# Editing a nanobody against a Holliday junction resolvase

The target is a Holliday junction resolvase from Veillonella, possibly a single domain of it. Its site combines a partly hydrophobic helical face with neighboring loops that carry charges.

Target sequence: MIKIKLDLEYPSLNEYIQAERSNRYKGAKLKKDYTEATQLMVARYRGAVKSKADIHFEWHTSRRVDPDNLDFARKFILDGLVRAGVLIDDNQAYIGRLSSEVVKDKQGYVIVMIKEQGYDVK

Starting nanobody: QVQLQESGGGLVQAGGSLRLSCAASGSLEGALFDGWYRQAPGKEREFVAAIDRDGSTFYADSVKGRFTISRDNAKNTVYLQMNSLKPEDTAVYYCAVLKARPRLNLYWGQGTQVTVSS

Predicted starting complex, target first:
Amino acid sequence: MIKIKLDLEYPSLNEYIQAERSNRYKGAKLKKDYTEATQLMVARYRGAVKSKADIHFEWHTSRRVDPDNLDFARKFILDGLVRAGVLIDDNQAYIGRLSSEVVKDKQGYVIVMIKEQGYDVK
Amino acid sequence: QVQLQESGGGLVQAGGSLRLSCAASGSLEGALFDGWYRQAPGKEREFVAAIDRDGSTFYADSVKGRFTISRDNAKNTVYLQMNSLKPEDTAVYYCAVLKARPRLNLYWGQGTQVTVSS
Repeated sequence: MIKIKLDLEYPSLNEYIQAERSNRYKGAKLKKDYTEATQLMVARYRGAVKSKADIHFEWHTSRRVDPDNLDFARKFILDGLVRAGVLIDDNQAYIGRLSSEVVKDKQGYVIVMIKEQGYDVK
Repeated sequence: QVQLQESGGGLVQAGGSLRLSCAASGSLEGALFDGWYRQAPGKEREFVAAIDRDGSTFYADSVKGRFTISRDNAKNTVYLQMNSLKPEDTAVYYCAVLKARPRLNLYWGQGTQVTVSS
């Protein structure tokens, strides 16, 4: 099992929509910046996941969290993991169960737990 | 605001060494990572090395054992010591700083050219 702390508060879906409505370049820049930041934060785990894995997200936040915001933020994280070479790809061959848990916290960050499906899993 | 200025690039023979510097102006309080990327002609920008807040270092496989990243917090400067240089290391080298708090700010320098002749 790999446990990664992403000490970053990801944007809400509403924040992304507001950026897109303000200026299409602002939406694109927001997406690029968060994906690249994720890629940098996980770079040390390059090559760590070689087979289909279950991924659990522990979301620490003081904000109320809608399911759409969780789905949106996960896309940044999965994209960053693939770009950094931590995951080979983000399709059904390499992604098993995706699950989330919200923990109330004054600081915003996320813990990503990745467990390959293997012989030790029952 | 943070501004980054790379220096130390140049022309060097294969097997030689260079030391890149990235000087930051402005506050680096809250920065999570300092890193180096490079872009060769016709290729995408690729990760080279990073150093986190705790001083842990990370390297691309192609540079492990040859390159060393370090940081001088008093000077707000990050260094990349490049030894045993190869023609394949020829690229524009960019430094980057990630500040994640209170909001995401990802800063890039303008780049410095490194050319390794055979």

All structures and outcomes are computed, with nothing measured at the bench. Numbering runs sequentially along each chain, without an antibody scheme, and residues are the binder's unless marked as the target's.

Initially, F33, Y37, L98 and L104 cover the target helix, F47 and F58 meet target A43 and R44, and R101 pairs with target D7.

## Step 1

What does L104->N do in CDR3?

It is predicted to diminish binding sharply and is dropped. Leucine nestles among target L8, D33, Y34 and A37, whereas the variant has no reliable placement. A polar amide probably suits this largely nonpolar patch poorly.

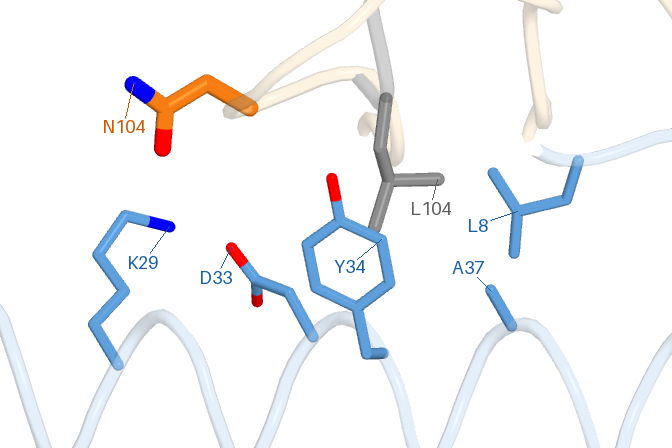
L104->N overlaid on the earlier pose, with the old side chain gray, the new orange, and target L8, Y34 and A37 blue. Only one of the repeated predictions is pictured each time, with dashes for its possible hydrogen bonds; the description keeps to bonds found in a majority of the models.

## Step 2

How does L32->R fare in CDR1?

Predicted binding hardly changes, so leucine stays. Arginine still lies against target D7 and adds a salt bridge to it, while A100 loses target L8. The charge pair may barely repay the cost of shedding water.

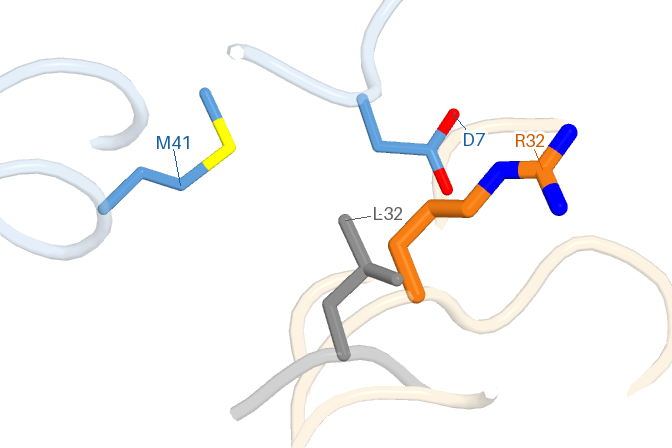
L32->R beside target D7 and M41.

## Step 3

What follows from L98->F/A100->Y/L106->Y in CDR3?

The set is computed to be highly unfavorable and is discarded. Beforehand, L98 rests on target A37 and M41, A100 meets target L8, and L106 grazes target D33 and E36. Afterward, docking is uncertain, perhaps because the rings crowd the interface.

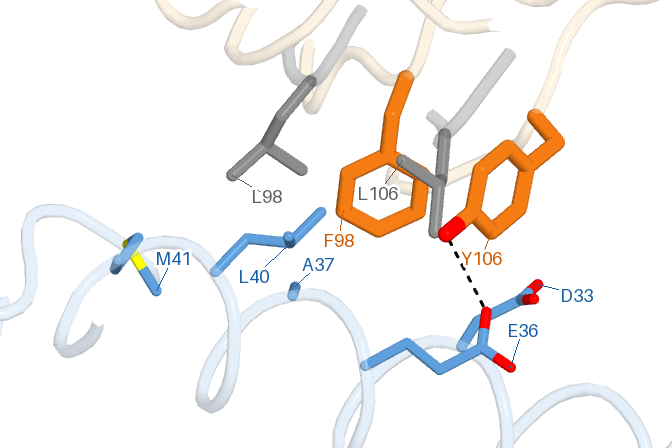
L98->F/L106->Y near target E36, A37 and M41.

## Step 4

What about F58->Y/R101->G/N105->R?

These edits are predicted to be tolerated, without gain, and are not kept. In CDR2, Y58 adds target A43 to its R44 contact. G101 gives up arginine's bonds to target D7 and G108, and position 105 remains unengaged. A new salt bridge from framework R45 to target E36 may compensate.

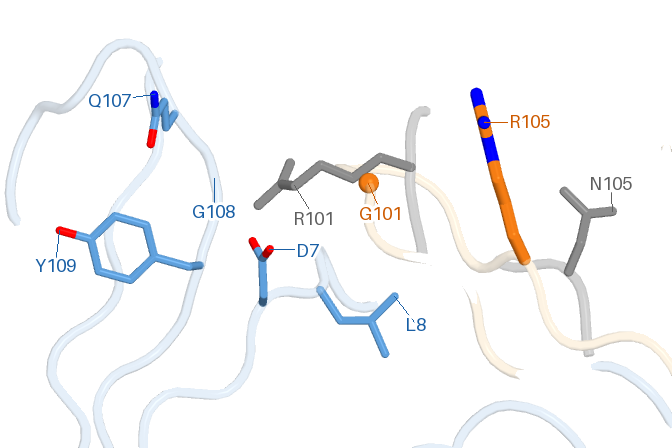
R101->G/N105->R with target D7, L8 and G108.

## Step 5

What happens with L106->A?

This edit is predicted to boost binding, giving a new best design so far. Leucine only brushes target D33 and E36, while alanine settles against E36 in a shifted pose. Framework Y37 hydrogen-bonds to the backbone of target L40, and E44 pairs with target R46, possibly outweighing the loss of R101's bonds.

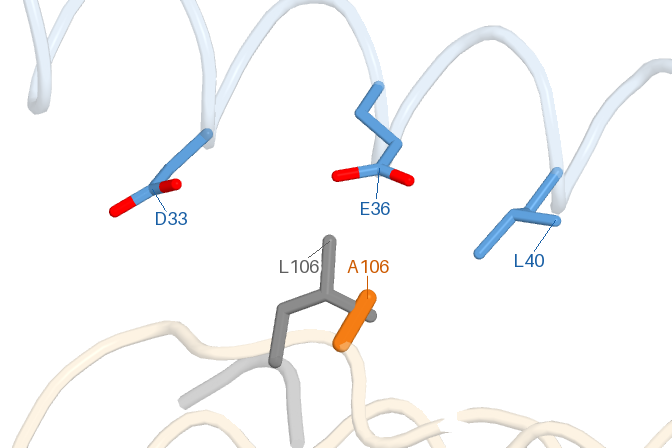
L106->A near target D33, E36 and L40.

## Step 6

How does F33->Y/F58->Y/L104->I compare?

Expected binding is about level, so nothing carries forward. All three positions retain their packing, and Y33 adds a hydrogen bond to target R44. Isoleucine meets the same partners as leucine, suggesting that this patch accepts a similar aliphatic shape.

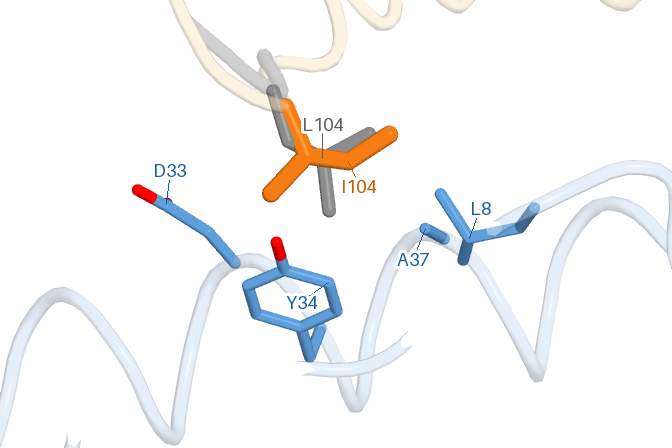
L104->I among target L8, D33, Y34 and A37.

## Step 7

What comes of L32->E/F33->V/F58->Y?

The variant is expected to be a weaker binder and is set aside. E32 replaces a glancing contact with a negative charge near target D7. V33 holds target M41 but loses L40, and Y58 stays on target R44. Repulsion or reduced packing could contribute, but neither is isolated.

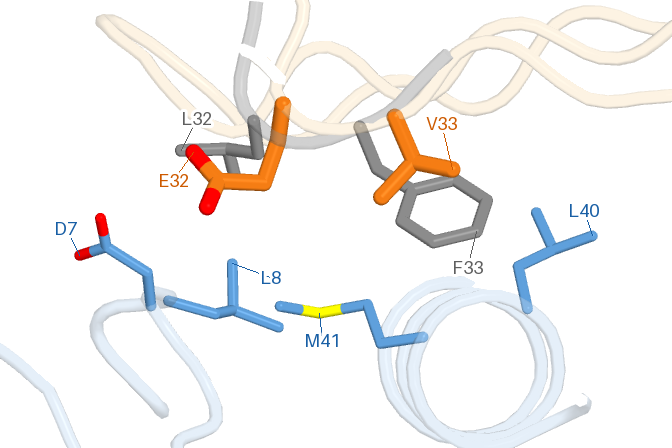
L32->E/F33->V with target D7, L40 and M41.

## Step 8

Where does F33->L/F58->H/L104->N lead?

It is predicted to be severely damaging and is rejected. The original side chains cover target L40, M41, R44 and the Y34 patch, but the variant cannot be placed reliably. N104 may suffice to explain this, given step 1.

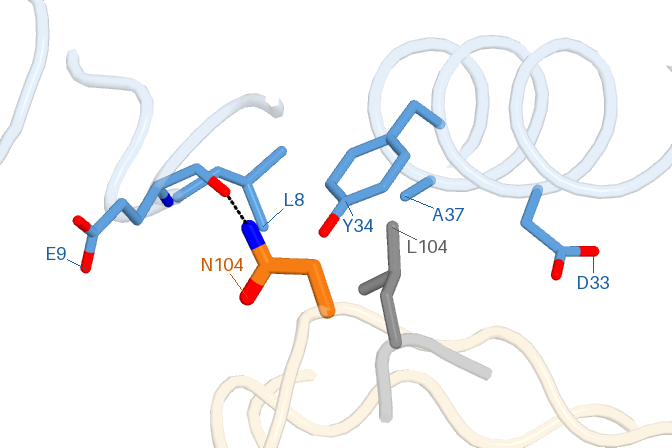
L104->N near target L8, Y34 and A37.

## Step 9

What is the effect of L104->D?

Predicted binding falls steeply, and leucine remains. Its packing around target L8, Y34 and A37 gives way to an uncertain pose. Burying a carboxylate is probably costly, especially beside acidic target D33.

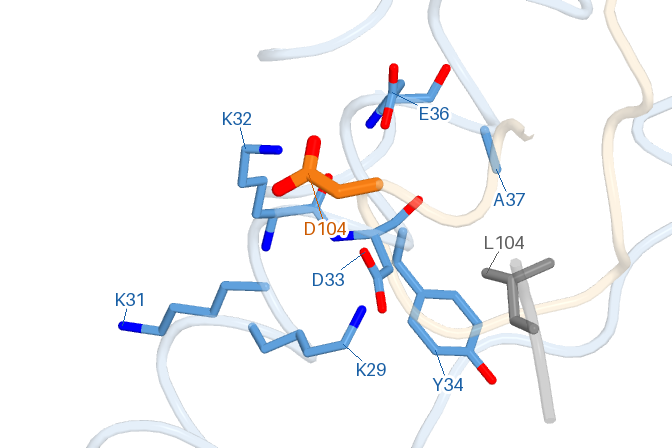
L104->D overlaid on the earlier pose, near target D33, Y34 and A37.

## Step 10

How does F33->V/F58->Y/A100->P turn out?

The combination is computed to be favorable and is adopted. V33 keeps target L40 but releases M41, while the Y58 hydroxyl adds a hydrogen bond to target R44. Position 100 has no lasting contact before or after, though proline may stiffen CDR3. Step 7 shares the other two edits, so the difference lies in gaining P100, retaining L32, or both.

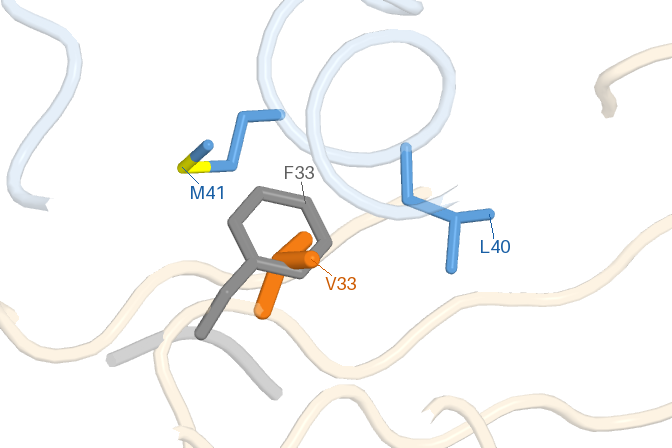
F33->V beside target L40 and M41.

## Step 11

What does Y58->L/L104->V/N105->K bring?

A much weaker binder is expected, so the edits are dropped. L58 loses both packing and hydrogen bonding with target R44, the shorter V104 no longer reaches target L8, and K105 finds no stable partner. Both ends of the interface seem to loosen.

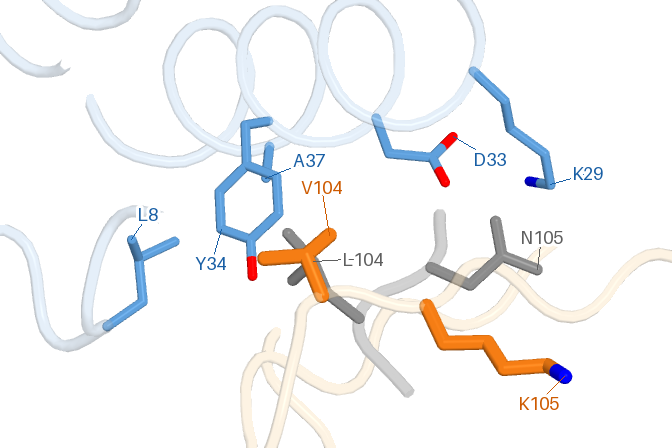
L104->V/N105->K with target L8, D33 and Y34.

## Step 12

What happens with the reversal A106->L?

It is predicted to diminish binding, so alanine stays. Leucine also touches target E36, but the pose moves: F47 loses target R44, R53 its salt bridge to target D7, and W108 its hydrogen bond to target E36. Size here appears to affect how the whole nanobody sits.

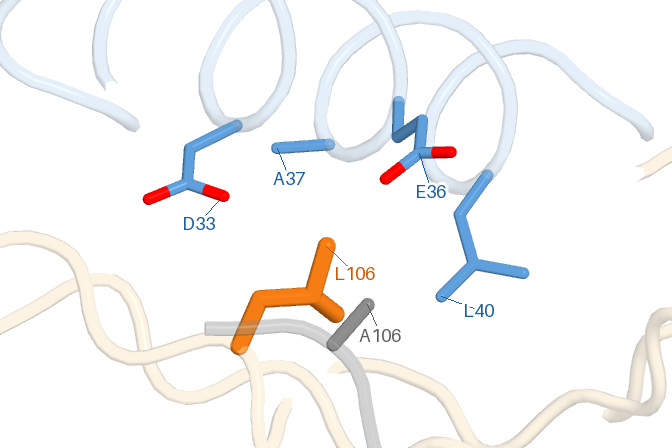
A106->L near target E36, A37 and L40.

## Step 13

How does L32->Y/Y58->F/A106->P fare?

It is computed to be very unfavorable and is not retained. No dependable pose emerges. Phenylalanine lacks the hydroxyl that bonds target R44, tyrosine adds bulk where L32 skims target D7 and M41, and proline constrains the backbone by target E36. Any of these might matter.

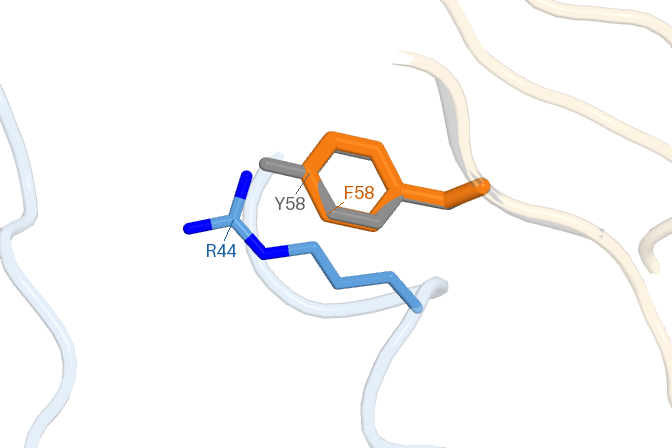
Y58->F overlaid on the earlier pose beside target R44.

## Step 14

What results from L32->K/D52->S/Y58->R?

Predicted binding drops greatly, leaving the best design so far unchanged. L32 and D52 have little contact to lose, but Y58 holds target R44. Arginine there could repel that residue, although the variant's placement is too uncertain to tell.

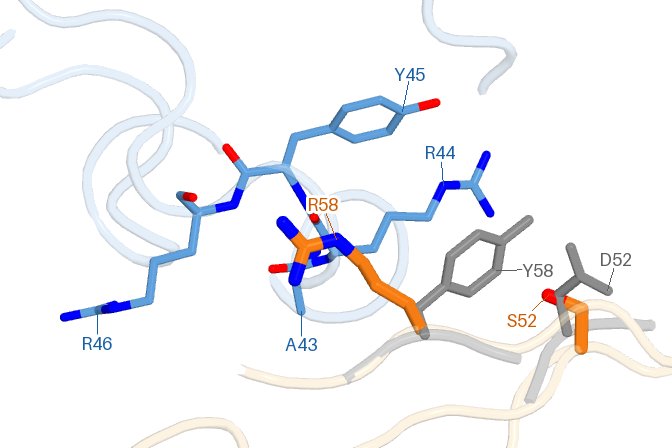
Y58->R/D52->S overlaid on the earlier pose near target R44 and R46.

## Step 15

What does R101->G/R103->K/A106->L do in CDR3?

The trio is predicted to be advantageous and carries forward. Neither arginine has a steady partner, whereas G101 bonds backbone to backbone with target D7, and K103 grazes target L8. As the pose shifts, position 106 moves from target E36 to A37, Y37 hydrogen-bonds to target Q39, and E44 pairs with target R83. Compared with step 12, leucine's value apparently depends on the surrounding loop.

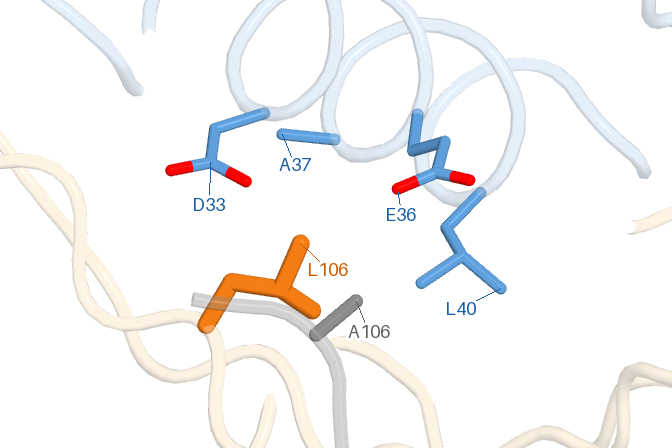
A106->L with target D33, E36 and A37.

## Step 16

What about L28->I in CDR1?

This edit is computed to be unfavorable and is left out. Neither side chain steadily touches the target, yet L98, G101 and P102 lose contacts with target L40, D7 and G108, respectively. An indirect change in loop shape is plausible.

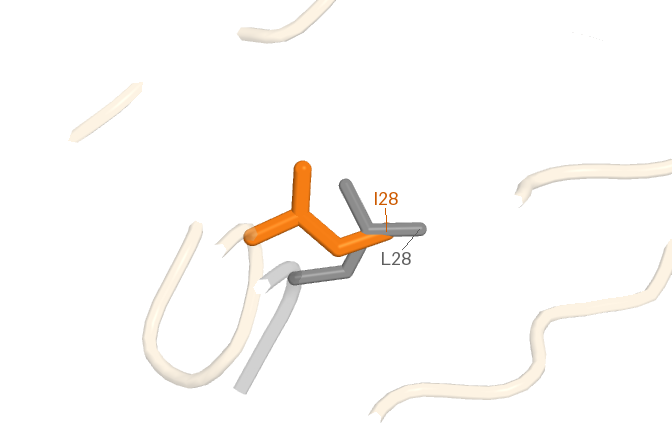
L28->I, with no target residue close enough to draw.

## Step 17

How does L32->E behave alone?

It is predicted to be tolerated but no better, so leucine is retained. Glutamate trades packing on target M41 for a position near like-charged target D7. Perhaps water screens the repulsion.

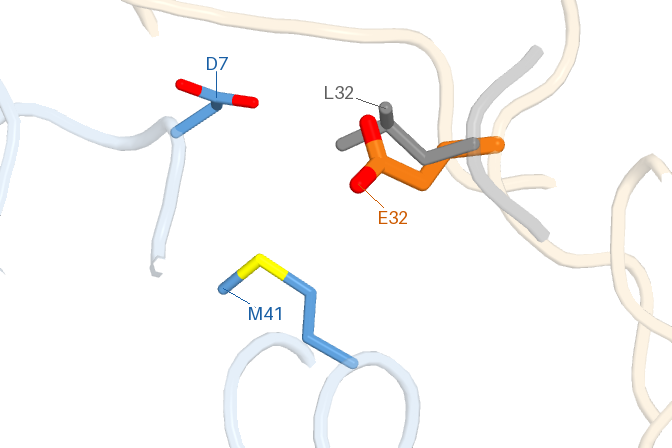
L32->E beside target D7 and M41.

## Step 18

What follows from S56->G in CDR2?

The variant is expected to be a stronger binder and becomes the best design so far. Neither serine nor glycine makes a lasting target contact, so the contacts leave this gain unexplained.

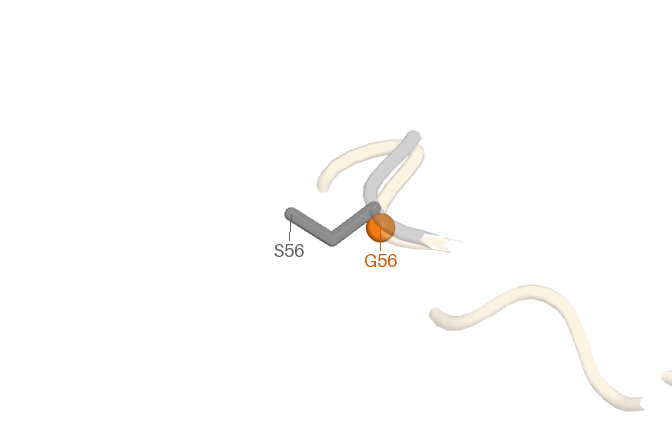
S56->G, with no target residue within drawing range.

## Step 19

Where does G35->Y/Y58->D/K103->M lead?

It is predicted to be highly damaging and is discarded. G35 and K103 lightly touch target L40 and L8, while Y58 lies against target A43 and R44. The variant finds no convincing pose, possibly through crowding at 35 or loss of the ring at 58.

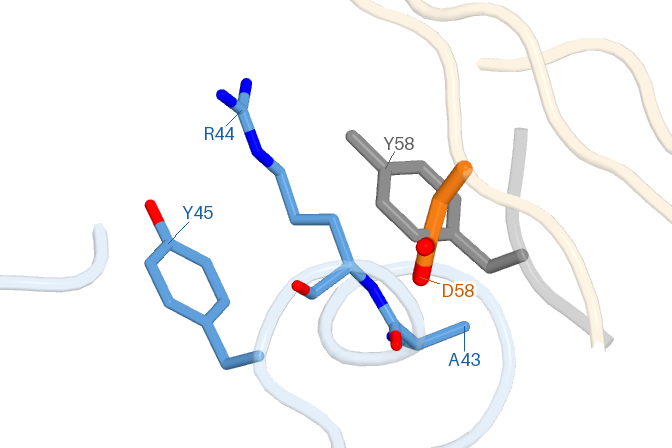
Y58->D near target A43, R44 and Y45.

## What this target wants

The overall best comes from step 18 and is predicted to bind far better than the start. It carries F33->V/S56->G/F58->Y/A100->P/R101->G/R103->K.

Final nanobody: QVQLQESGGGLVQAGGSLRLSCAASGSLEGALVDGWYRQAPGKEREFVAAIDRDGGTYYADSVKGRFTISRDNAKNTVYLQMNSLKPEDTAVYYCAVLKPGPKLNLYWGQGTQVTVSS

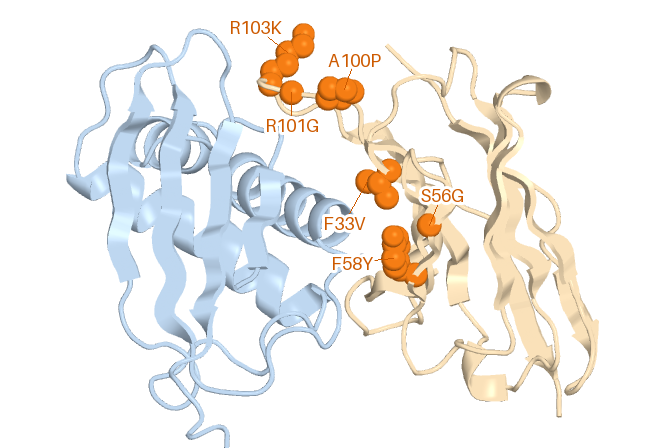
The final complex, with the target pale blue, the binder pale orange, and side chains that differ from the start as orange spheres.

The predictions favor a hydrophobic center: leucine, or possibly isoleucine, at 104 against target L8 and Y34, with V33, L98 and L106 covering target A37, L40 and M41. They also favor tyrosine or phenylalanine at 58 against target R44.

Around this center, framework Y37, F47 and W108 lie along the helix, while E44, R45 and D61 pair with target R83, E36 and R46, respectively. G101 and P102 bond to the backbone of target D7 and E9, suggesting that CDR3 shape matters. Even away from the interface, the predictions prefer glycine at 56 and leucine at 28.

They argue against polar or acidic residues at 104 and, less certainly because those edits come in groups, against several bulky rings in CDR3 or charged and aliphatic replacements at 58. Adding charge at 32 brings no predicted gain, and the preferred size at 106 depends on the rest of the loop.